# Editing a minibinder against a DUF86 protein

The target, a DUF86 domain-containing protein from Candidatus Peregrinibacteria: MSPSDRQTILRKLGYLQKNIDLLLAHASVSPSDLTTDPLKRSAIERLLQTAIQSVLDSSRLLVTIEDWRGLRDERDALVILTERKVIDEDLQLRMIRAKGLRNILVHEYTEVDLVQLCAHLQSDLSDLGAFAKSLALWISKHP

The starting binder, 87 residues long: SKEKKEEIEKILKKFASELKYFFLLVAMIYEDYIEQLEDLEEEEEGDEDDAEEAEEEFEEDLKKVAMEGISIVKNFFKKLKKVLKKN

Predicted starting complex, target first:
Amino acid sequence: MSPSDRQTILRKLGYLQKNIDLLLAHASVSPSDLTTDPLKRSAIERLLQTAIQSVLDSSRLLVTIEDWRGLRDERDALVILTERKVIDEDLQLRMIRAKGLRNILVHEYTEVDLVQLCAHLQSDLSDLGAFAKSLALWISKHP
Amino acid sequence: SKEKKEEIEKILKKFASELKYFFLLVAMIYEDYIEQLEDLEEEEEGDEDDAEEAEEEFEEDLKKVAMEGISIVKNFFKKLKKVLKKN
Repeated sequence: MSPSDRQTILRKLGYLQKNIDLLLAHASVSPSDLTTDPLKRSAIERLLQTAIQSVLDSSRLLVTIEDWRGLRDERDALVILTERKVIDEDLQLRMIRAKGLRNILVHEYTEVDLVQLCAHLQSDLSDLGAFAKSLALWISKHP
Repeated sequence: SKEKKEEIEKILKKFASELKYFFLLVAMIYEDYIEQLEDLEEEEEGDEDDAEEAEEEFEEDLKKVAMEGISIVKNFFKKLKKVLKKN
């Protein structure tokens, strides 16, 4: 990994961590809180969407930088990261579930149930943090 | 009246919260745009069409949030005016 490539992936990791920190400030919201404050709901949805997108982008970038994708290998970058032991299988499964939430959030005509959104905020936030830590640790061990 | 004062305080607190999240959304939209531009500068083959697309997305997102902001201000004055006219 070149110094320039390292700087790029560290920048994306910093952006991911920034979004996680903002989500932590709102981790204990209730469905009624979100019903009465549409902009708060929109901010939380965007924070989740952006954080999950940063996981996907960081995954794809690392796979590209390390040249871990062979010709015609169309597997999800999260699967390749697991194969290379950047993340374990349990975290891979949790990140794939988070990817599903992000796909729902980007569709303008799909409504997210507020109970489900609050549940995702509680569970997904720790998983996003675990991904960020695993990626940072891997980068520190592979100068 | 005590009840009137308490109702006004609730309206003001809700308005302050809505403004806080309005500005947070604006900041997030701007930061996402800047992140996209930085990605394009780091690519060997970034082009002006991709930069134009990022700018259009930024403007569209801002327009949506701005319309929500206008609605919030209008609703705030409507609620405050109604309470001030009681008794």

The target site is mostly helical, mixing charged residues (Arg11, Lys12, Asp37, Arg46), polar ones (Tyr15, Asn19, His26) and nonpolar ones (Pro38, Leu39, Leu47). All structures, and all judgments of whether binding rises, falls or holds, are computed rather than measured.

Each trial edits the best design so far and is compared with it. Edited residues always belong to the binder.

## Trial 1: Leu24Asn, Glu38Ile, Asp39Tyr

Problem: Assume these first-helix edits are introduced. Is binding predicted to drop?

Solution: Yes, it is predicted to drop. Neither the starting design nor this variant docks convincingly, so contacts cannot explain why.

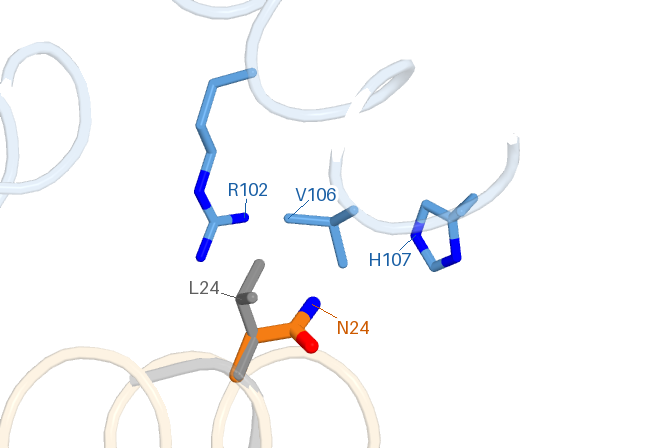
Leu24Asn near target Arg102, Val106 and His107, with the old binder laid onto the new pose (old side chain gray, new orange, target blue). Dashes in these pictures mark polar contacts in a single prediction; some don't hold up in repeat predictions, and the text doesn't count them.

## Trial 2: Leu24His, Glu38Gly, Glu42Pro

Problem: Rate these edits as modifications to binding.

Solution: Harmful, the prediction suggests. The pose remains uncertain. Glycine and proline both tend to destabilise helices, which may count against them in the first helix.

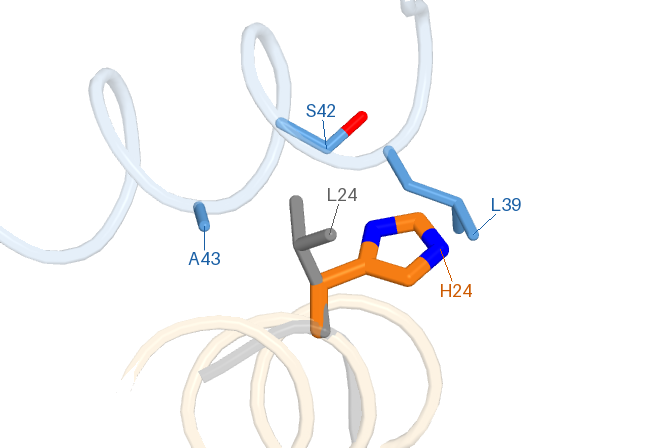
Leu24His near target Leu39, Ser42 and Ala43, with the old binder laid onto the new pose.

## Trial 3: Met28Gln

Problem: Does this variant retain, exceed or fall short of the binding of the best design so far?

Solution: It is predicted to exceed it by far, and the edit is kept. A well-defined pose appears, with Gln28 in the first helix hydrogen bonding to target Tyr15 and Asn19 and resting against Arg46 and Leu47. Glutamine has roughly methionine's reach but ends in an amide, which plausibly anchors the helix at this partly polar spot.

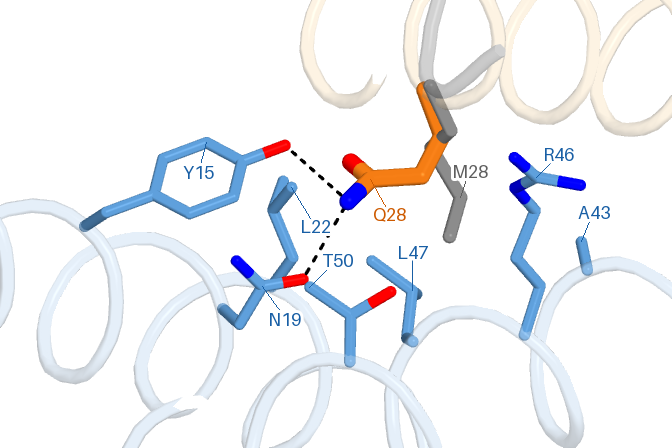
Met28Gln among target Tyr15, Asn19, Arg46 and Leu47.

## Trial 4: Glu18Ser, Glu38Ala

Problem: How would these edits change the interaction?

Solution: They are predicted to strengthen it, and both are kept. Binder Glu18 sits close to the like-charged target Asp37, whereas serine only grazes Asp37 and Leu39. Ala38 still leans on target Arg11 but gives up a salt bridge. Relief of repulsion is the likely benefit, though neither edit is tested alone.

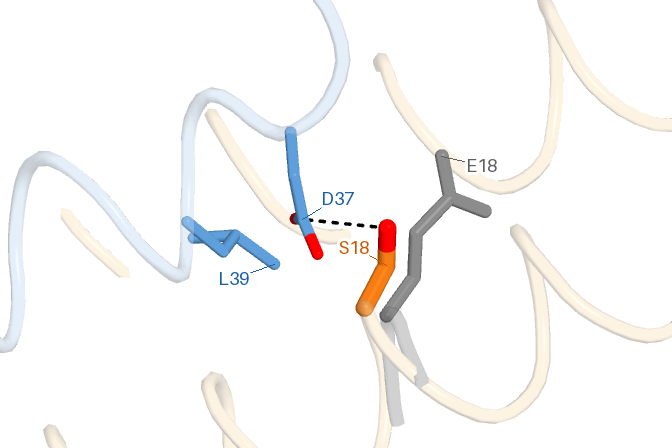
Glu18Ser beside target Asp37 and Leu39.

## Trial 5: Glu31Ser, Phe58Tyr, Glu68Ile

Problem: How would you characterise their impact on the bound state?

Solution: The modelled bound state is destabilised. Ser31 stays against target Tyr15 and trades a salt bridge with Lys18 for a hydrogen bond. In the second helix, position 68 still touches target Leu39, and position 58 has no lasting contact either way. Binder Glu35 gains a salt bridge to target Lys12, but binder Ser17, Tyr21 and Phe22 lose contacts, suggesting that the helices shift.

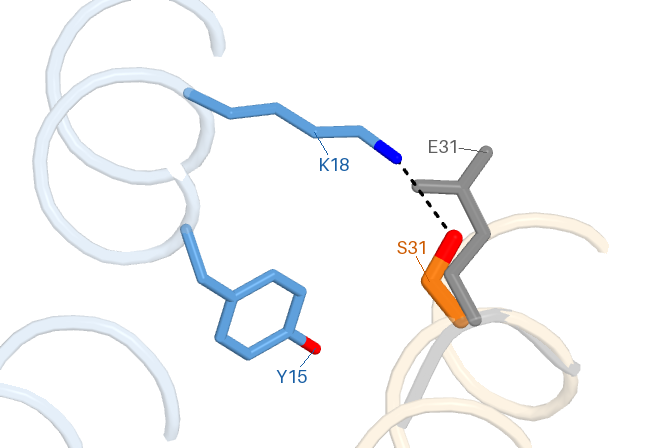
Glu31Ser beside target Tyr15 and Lys18.

## Trial 6: Glu31Ser, Glu42Ala

Problem: Is this variant predicted to bind more strongly?

Solution: No, it appears comparable and is set aside. Ser31 and Glu35 behave as in trial 5, while Ala42 gives up a hydrogen bond to target Thr8 and a salt bridge to Arg11. Ser31 alone therefore seems unlikely to explain the previous drop.

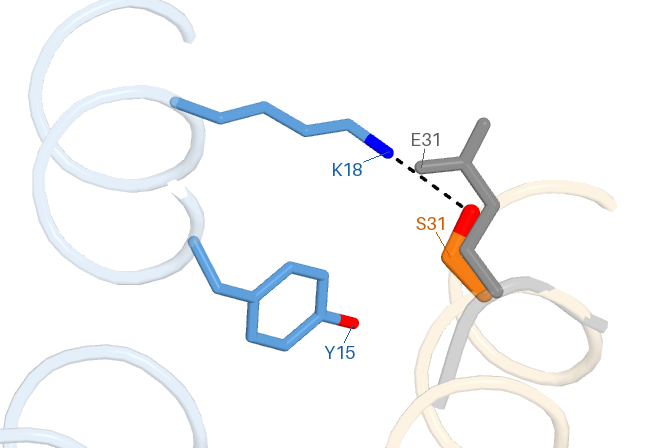
Glu31Ser with target Tyr15 and Lys18.

## Trial 7: Glu68Ile, Ile72Val

Problem: Assume both are introduced. Is binding predicted to drop?

Solution: No, it is predicted to rise, and both are kept. These second-helix positions extend their contact from target Leu39 to Pro38 as well, a nonpolar patch that should suit isoleucine better than glutamate. Other contacts rearrange, with binder Lys14 gaining target Thr36 and Glu35 gaining Lys12. In hindsight, Phe58Tyr becomes the main suspect in trial 5, though it is never isolated.

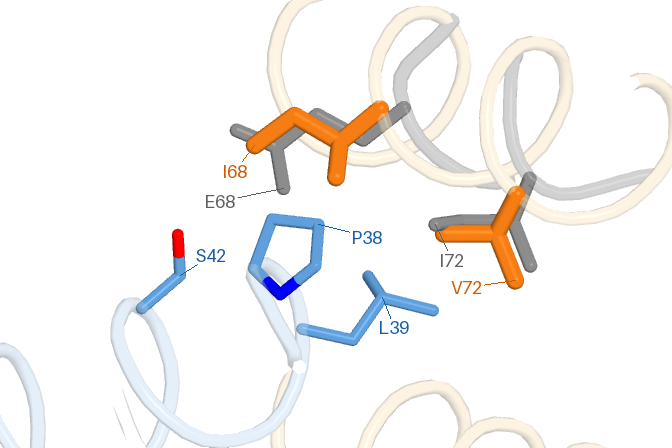
Glu68Ile and Ile72Val beside target Pro38, Leu39 and Ser42.

## Trial 8: Lys14Ser, Ala38Tyr

Problem: Rate this pair's effect on binding.

Solution: Neutral, by prediction, and neither is kept. Ser14 loses lysine's hydrogen bonds to target Thr36, while the larger Tyr38 lies more fully against Arg11. The effects may cancel, or both may be small.

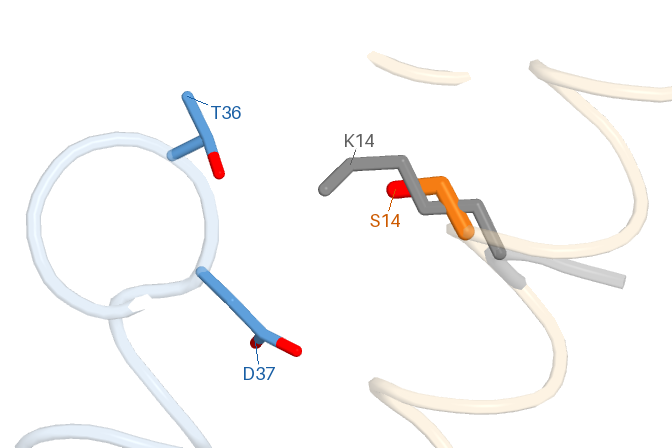
Lys14Ser near target Thr36 and Asp37.

## Trial 9: Phe22Tyr, Ile68Leu

Problem: Does this variant retain, exceed or fall short of the binding of the best design so far?

Solution: It is predicted to retain it, and is not adopted. Binder Tyr22 still meets target Leu39, and Leu68 still covers Pro38 and Leu39, although binder Val72 slips off Pro38. Both edits roughly preserve size and character, which probably explains the tolerance.

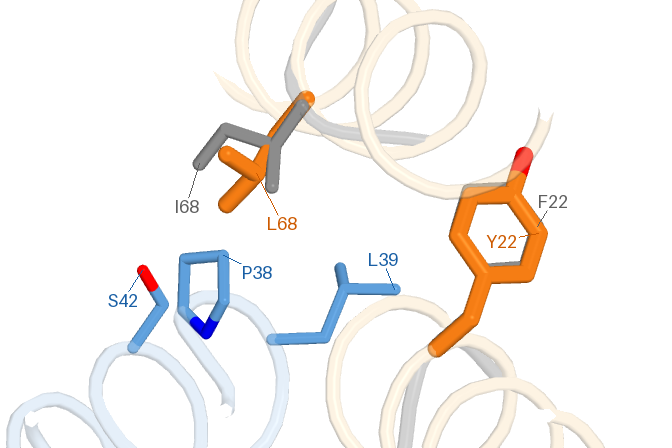
Ile68Leu and Phe22Tyr around target Pro38, Leu39 and Ser42.

## Trial 10: Glu42Lys

Problem: How would this edit change the interaction?

Solution: It is expected to change little, so Glu42 stays. Lysine keeps the contact with target Thr8 but loses the salt bridge to Arg11. Tolerance of a charge reversal suggests that this bridge contributes little.

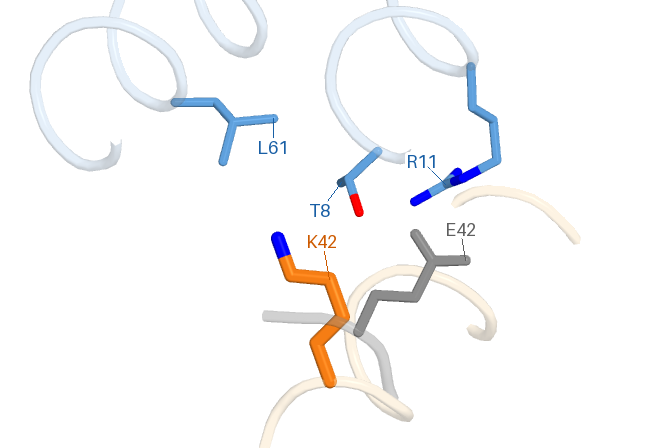
Glu42Lys near target Thr8, Arg11 and Leu61.

## Trial 11: Asp61Trp, Val72Phe

Problem: How would you characterise their impact on the bound state?

Solution: It is greatly destabilised in the model. Binder Trp61 lies against target Arg46 and Tyr109 but sacrifices the salt bridge to Arg46. Phe72 keeps target Leu39 and loses Pro38. Binder Asp32 also loses its hydrogen bond to target Thr50. The missing charge, the added bulk on the second helix, or both could be responsible.

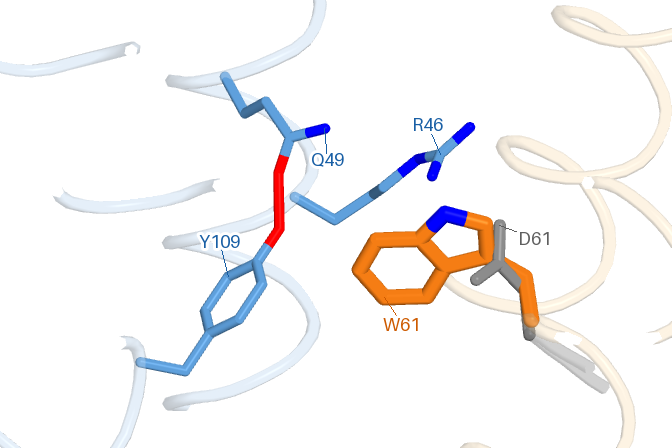
Asp61Trp near target Arg46, Gln49 and Tyr109.

## Trial 12: Glu42Ala

Problem: Is this variant predicted to bind more strongly?

Solution: No, it appears comparable and is not kept. Alanine only brushes target Thr8 and cannot pair with Arg11, though binder Ala38 settles against that arginine. Again, the glutamate seems dispensable.

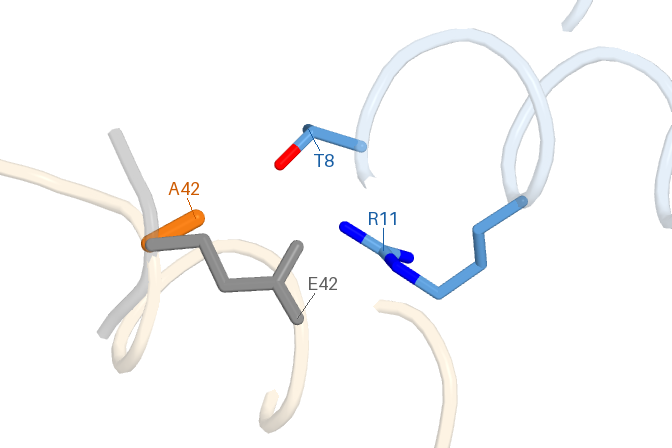
Glu42Ala near target Thr8 and Arg11.

## Trial 13: Lys14Arg, Leu24Ser, Glu35Arg

Problem: Assume all three are introduced. Is binding predicted to drop?

Solution: Yes, a steep drop is predicted, and no reliable pose remains. Beforehand, binder Lys14 bonds to target Thr36, Leu24 rests on His26, and Glu35 forms salt bridges with Arg11 and Lys12. Placing arginine opposite two positive residues is the likeliest problem, but the other edits may contribute.

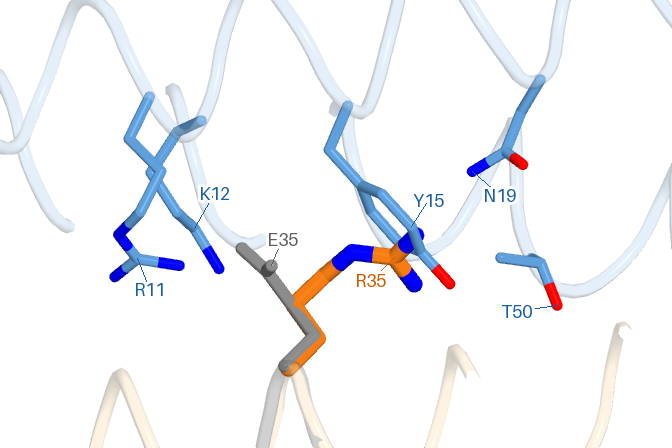
Glu35Arg near target Arg11, Lys12 and Tyr15, with the variant laid onto the earlier design's pose.

## Trial 14: Glu31Ser, Glu42Tyr, Gly69Leu

Problem: Rate these edits as modifications to binding.

Solution: Beneficial, according to the prediction, and all three are kept. Ser31 replaces a salt bridge to target Lys18 with a hydrogen bond and nestles against Tyr15. Tyr42 gives up the Arg11 bridge, hydrogen bonds to target Asp5 and spreads over Thr8 and Leu61. Leu69, like glycine, only skims target Leu39, but may steady the second helix. No single edit can be credited.

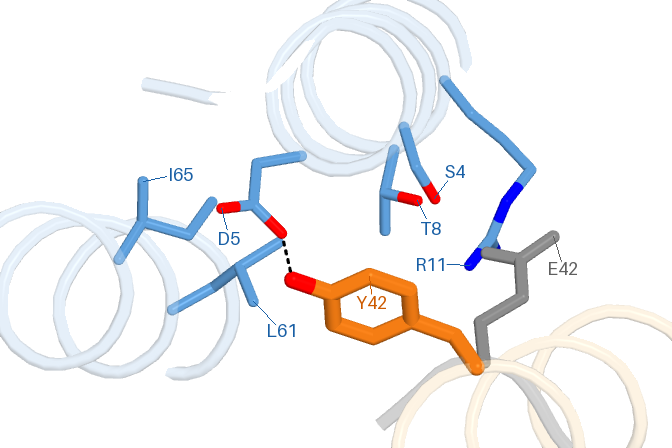
Glu42Tyr among target Asp5, Thr8, Arg11 and Leu61.

## Trial 15: Lys14Gln, Glu43Ala

Problem: Does this variant retain, exceed or fall short of the binding of the best design so far?

Solution: It is expected to retain it, and is set aside. Gln14 hydrogen bonds to target Asp37 instead of Thr36, plausibly an even exchange. Binder position 43 has no persistent contact in either form.

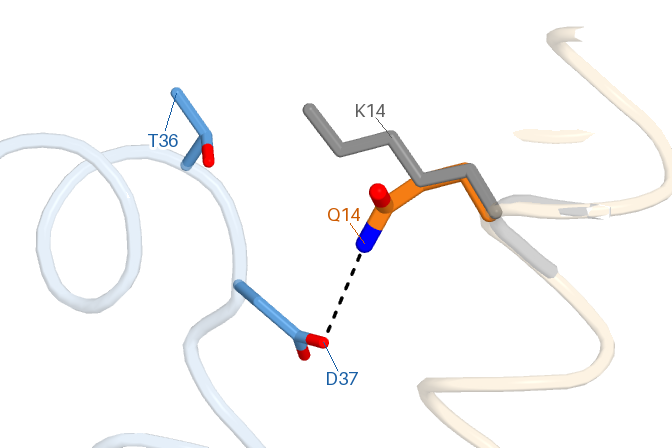
Lys14Gln beside target Thr36 and Asp37.

## Trial 16: Phe22Ile

Problem: How would this edit change the interaction?

Solution: It is predicted to weaken it greatly. Isoleucine still touches target Leu39, but hydrogen bonds vanish from binder Lys14 to target Thr36, Ser18 to Asp37, and Tyr21 to His26. A new salt bridge from Lys14 to Asp37 does not appear to compensate. Since tyrosine is tolerated in trial 9, an aromatic ring here may hold this stretch of helix in position.

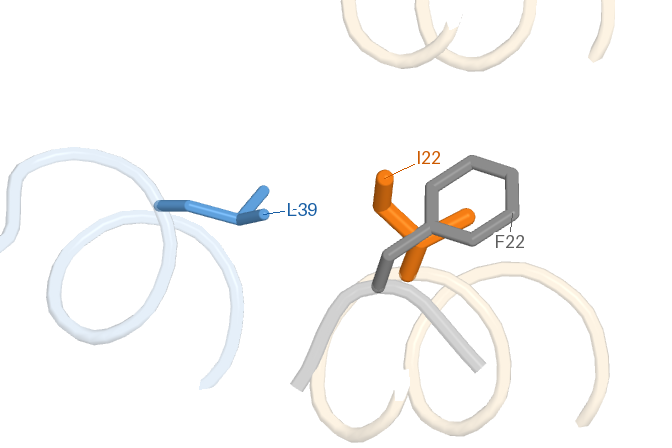
Phe22Ile against target Leu39.

## Trial 17: Tyr42Ala, Asn75Asp

Problem: How would you characterise their impact on the bound state?

Solution: The modelled bound state is about as stable, and neither is kept. Ala42 loses target Asp5 and Leu61 and only grazes Thr8 and Arg11, while binder position 75 stays clear of the target. This casts doubt on Tyr42 as the source of the gain in trial 14.

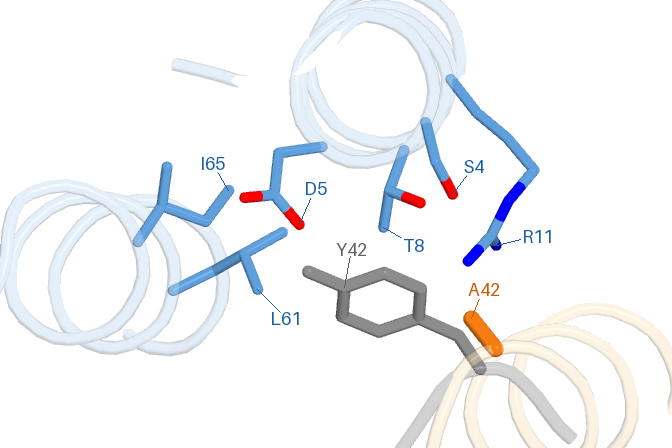
Tyr42Ala near target Asp5, Thr8, Arg11 and Leu61.

## Trial 18: Lys79Arg

Problem: Is this variant predicted to bind more strongly?

Solution: No, it appears comparable, so Lys79 stays. This second-helix position keeps its charge and has no lasting target contact with either residue.

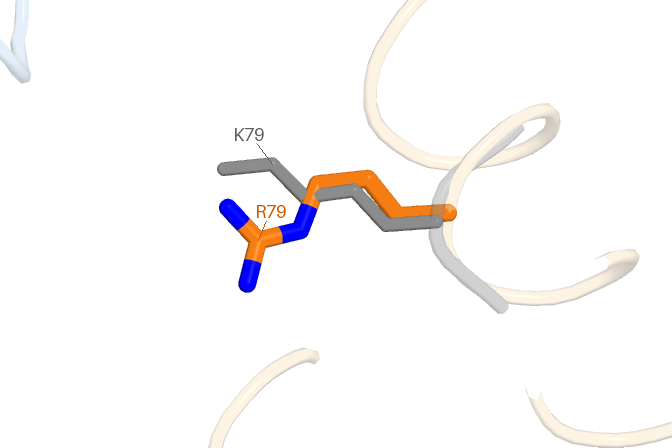
Lys79Arg, with no target residue close enough to be drawn.

## Trial 19: Val65Ala, Lys86Glu

Problem: Assume both are introduced. Is binding predicted to drop?

Solution: No, it is predicted to stay level, and neither is kept. Binder position 65 only skims target Leu39 either way, and position 86, in the terminal loop, makes no regular contact. There seems little to gain or lose at either.

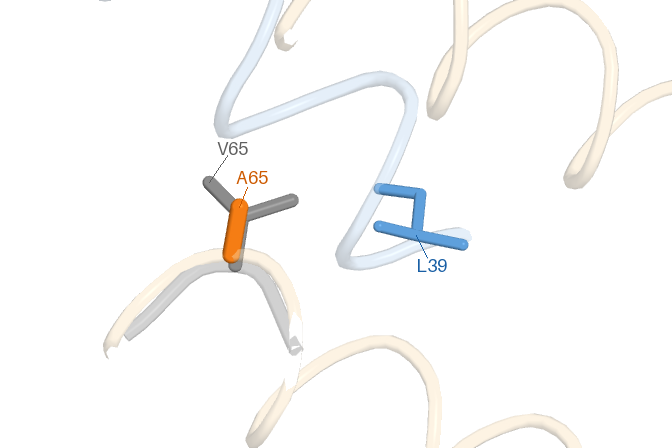
Val65Ala near target Leu39.

## The resulting design

The best overall is the trial 14 design: SKEKKEEIEKILKKFASSLKYFFLLVAQIYSDYIEQLADLEYEEEGDEDDAEEAEEEFEEDLKKVAMILISVVKNFFKKLKKVLKKN

It carries Glu18Ser, Met28Gln, Glu31Ser, Glu38Ala, Glu42Tyr, Glu68Ile, Gly69Leu and Ile72Val. It has a well-defined modelled interface and is predicted to bind far better than the start.

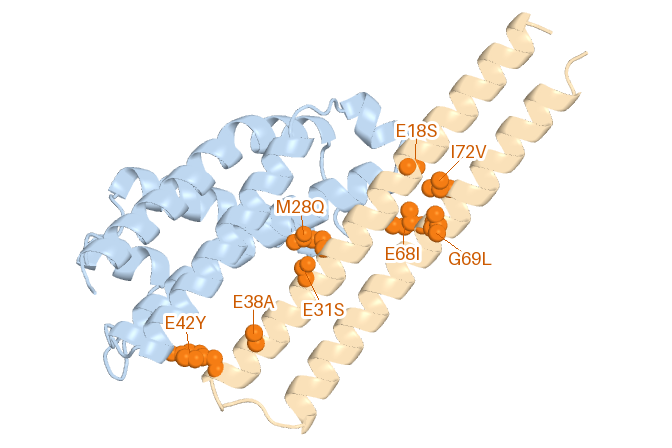
The final complex, with the target pale blue, the binder pale orange and side chains that differ from the start as orange spheres.

## What this target wants from a binder

The predictions most clearly favor glutamine at binder position 28, hydrogen bonding near target Asn19, and an aromatic residue at 22, against target Leu39. They also favor medium-sized nonpolar side chains at 68 and 72 over target Pro38 and Leu39, and a small neutral residue at 18 beside target Asp37.

The modelled interface also uses acids facing the target's positive charges: binder Glu35 and Asp39 pair with Arg11 and Lys12, and binder Asp32 and Asp61 with Arg46. Binder Tyr21, Leu24 and Leu25 supply further packing. None of these is edited alone, so their individual importance is uncertain. Binder positions 14, 42 and 79 appear tolerant.

The predictions argue against isoleucine at binder position 22 and, less directly, against an acid at 18, a positive charge at 35, bulky rings at 61 and 72 together, and helix-breaking residues in the first helix.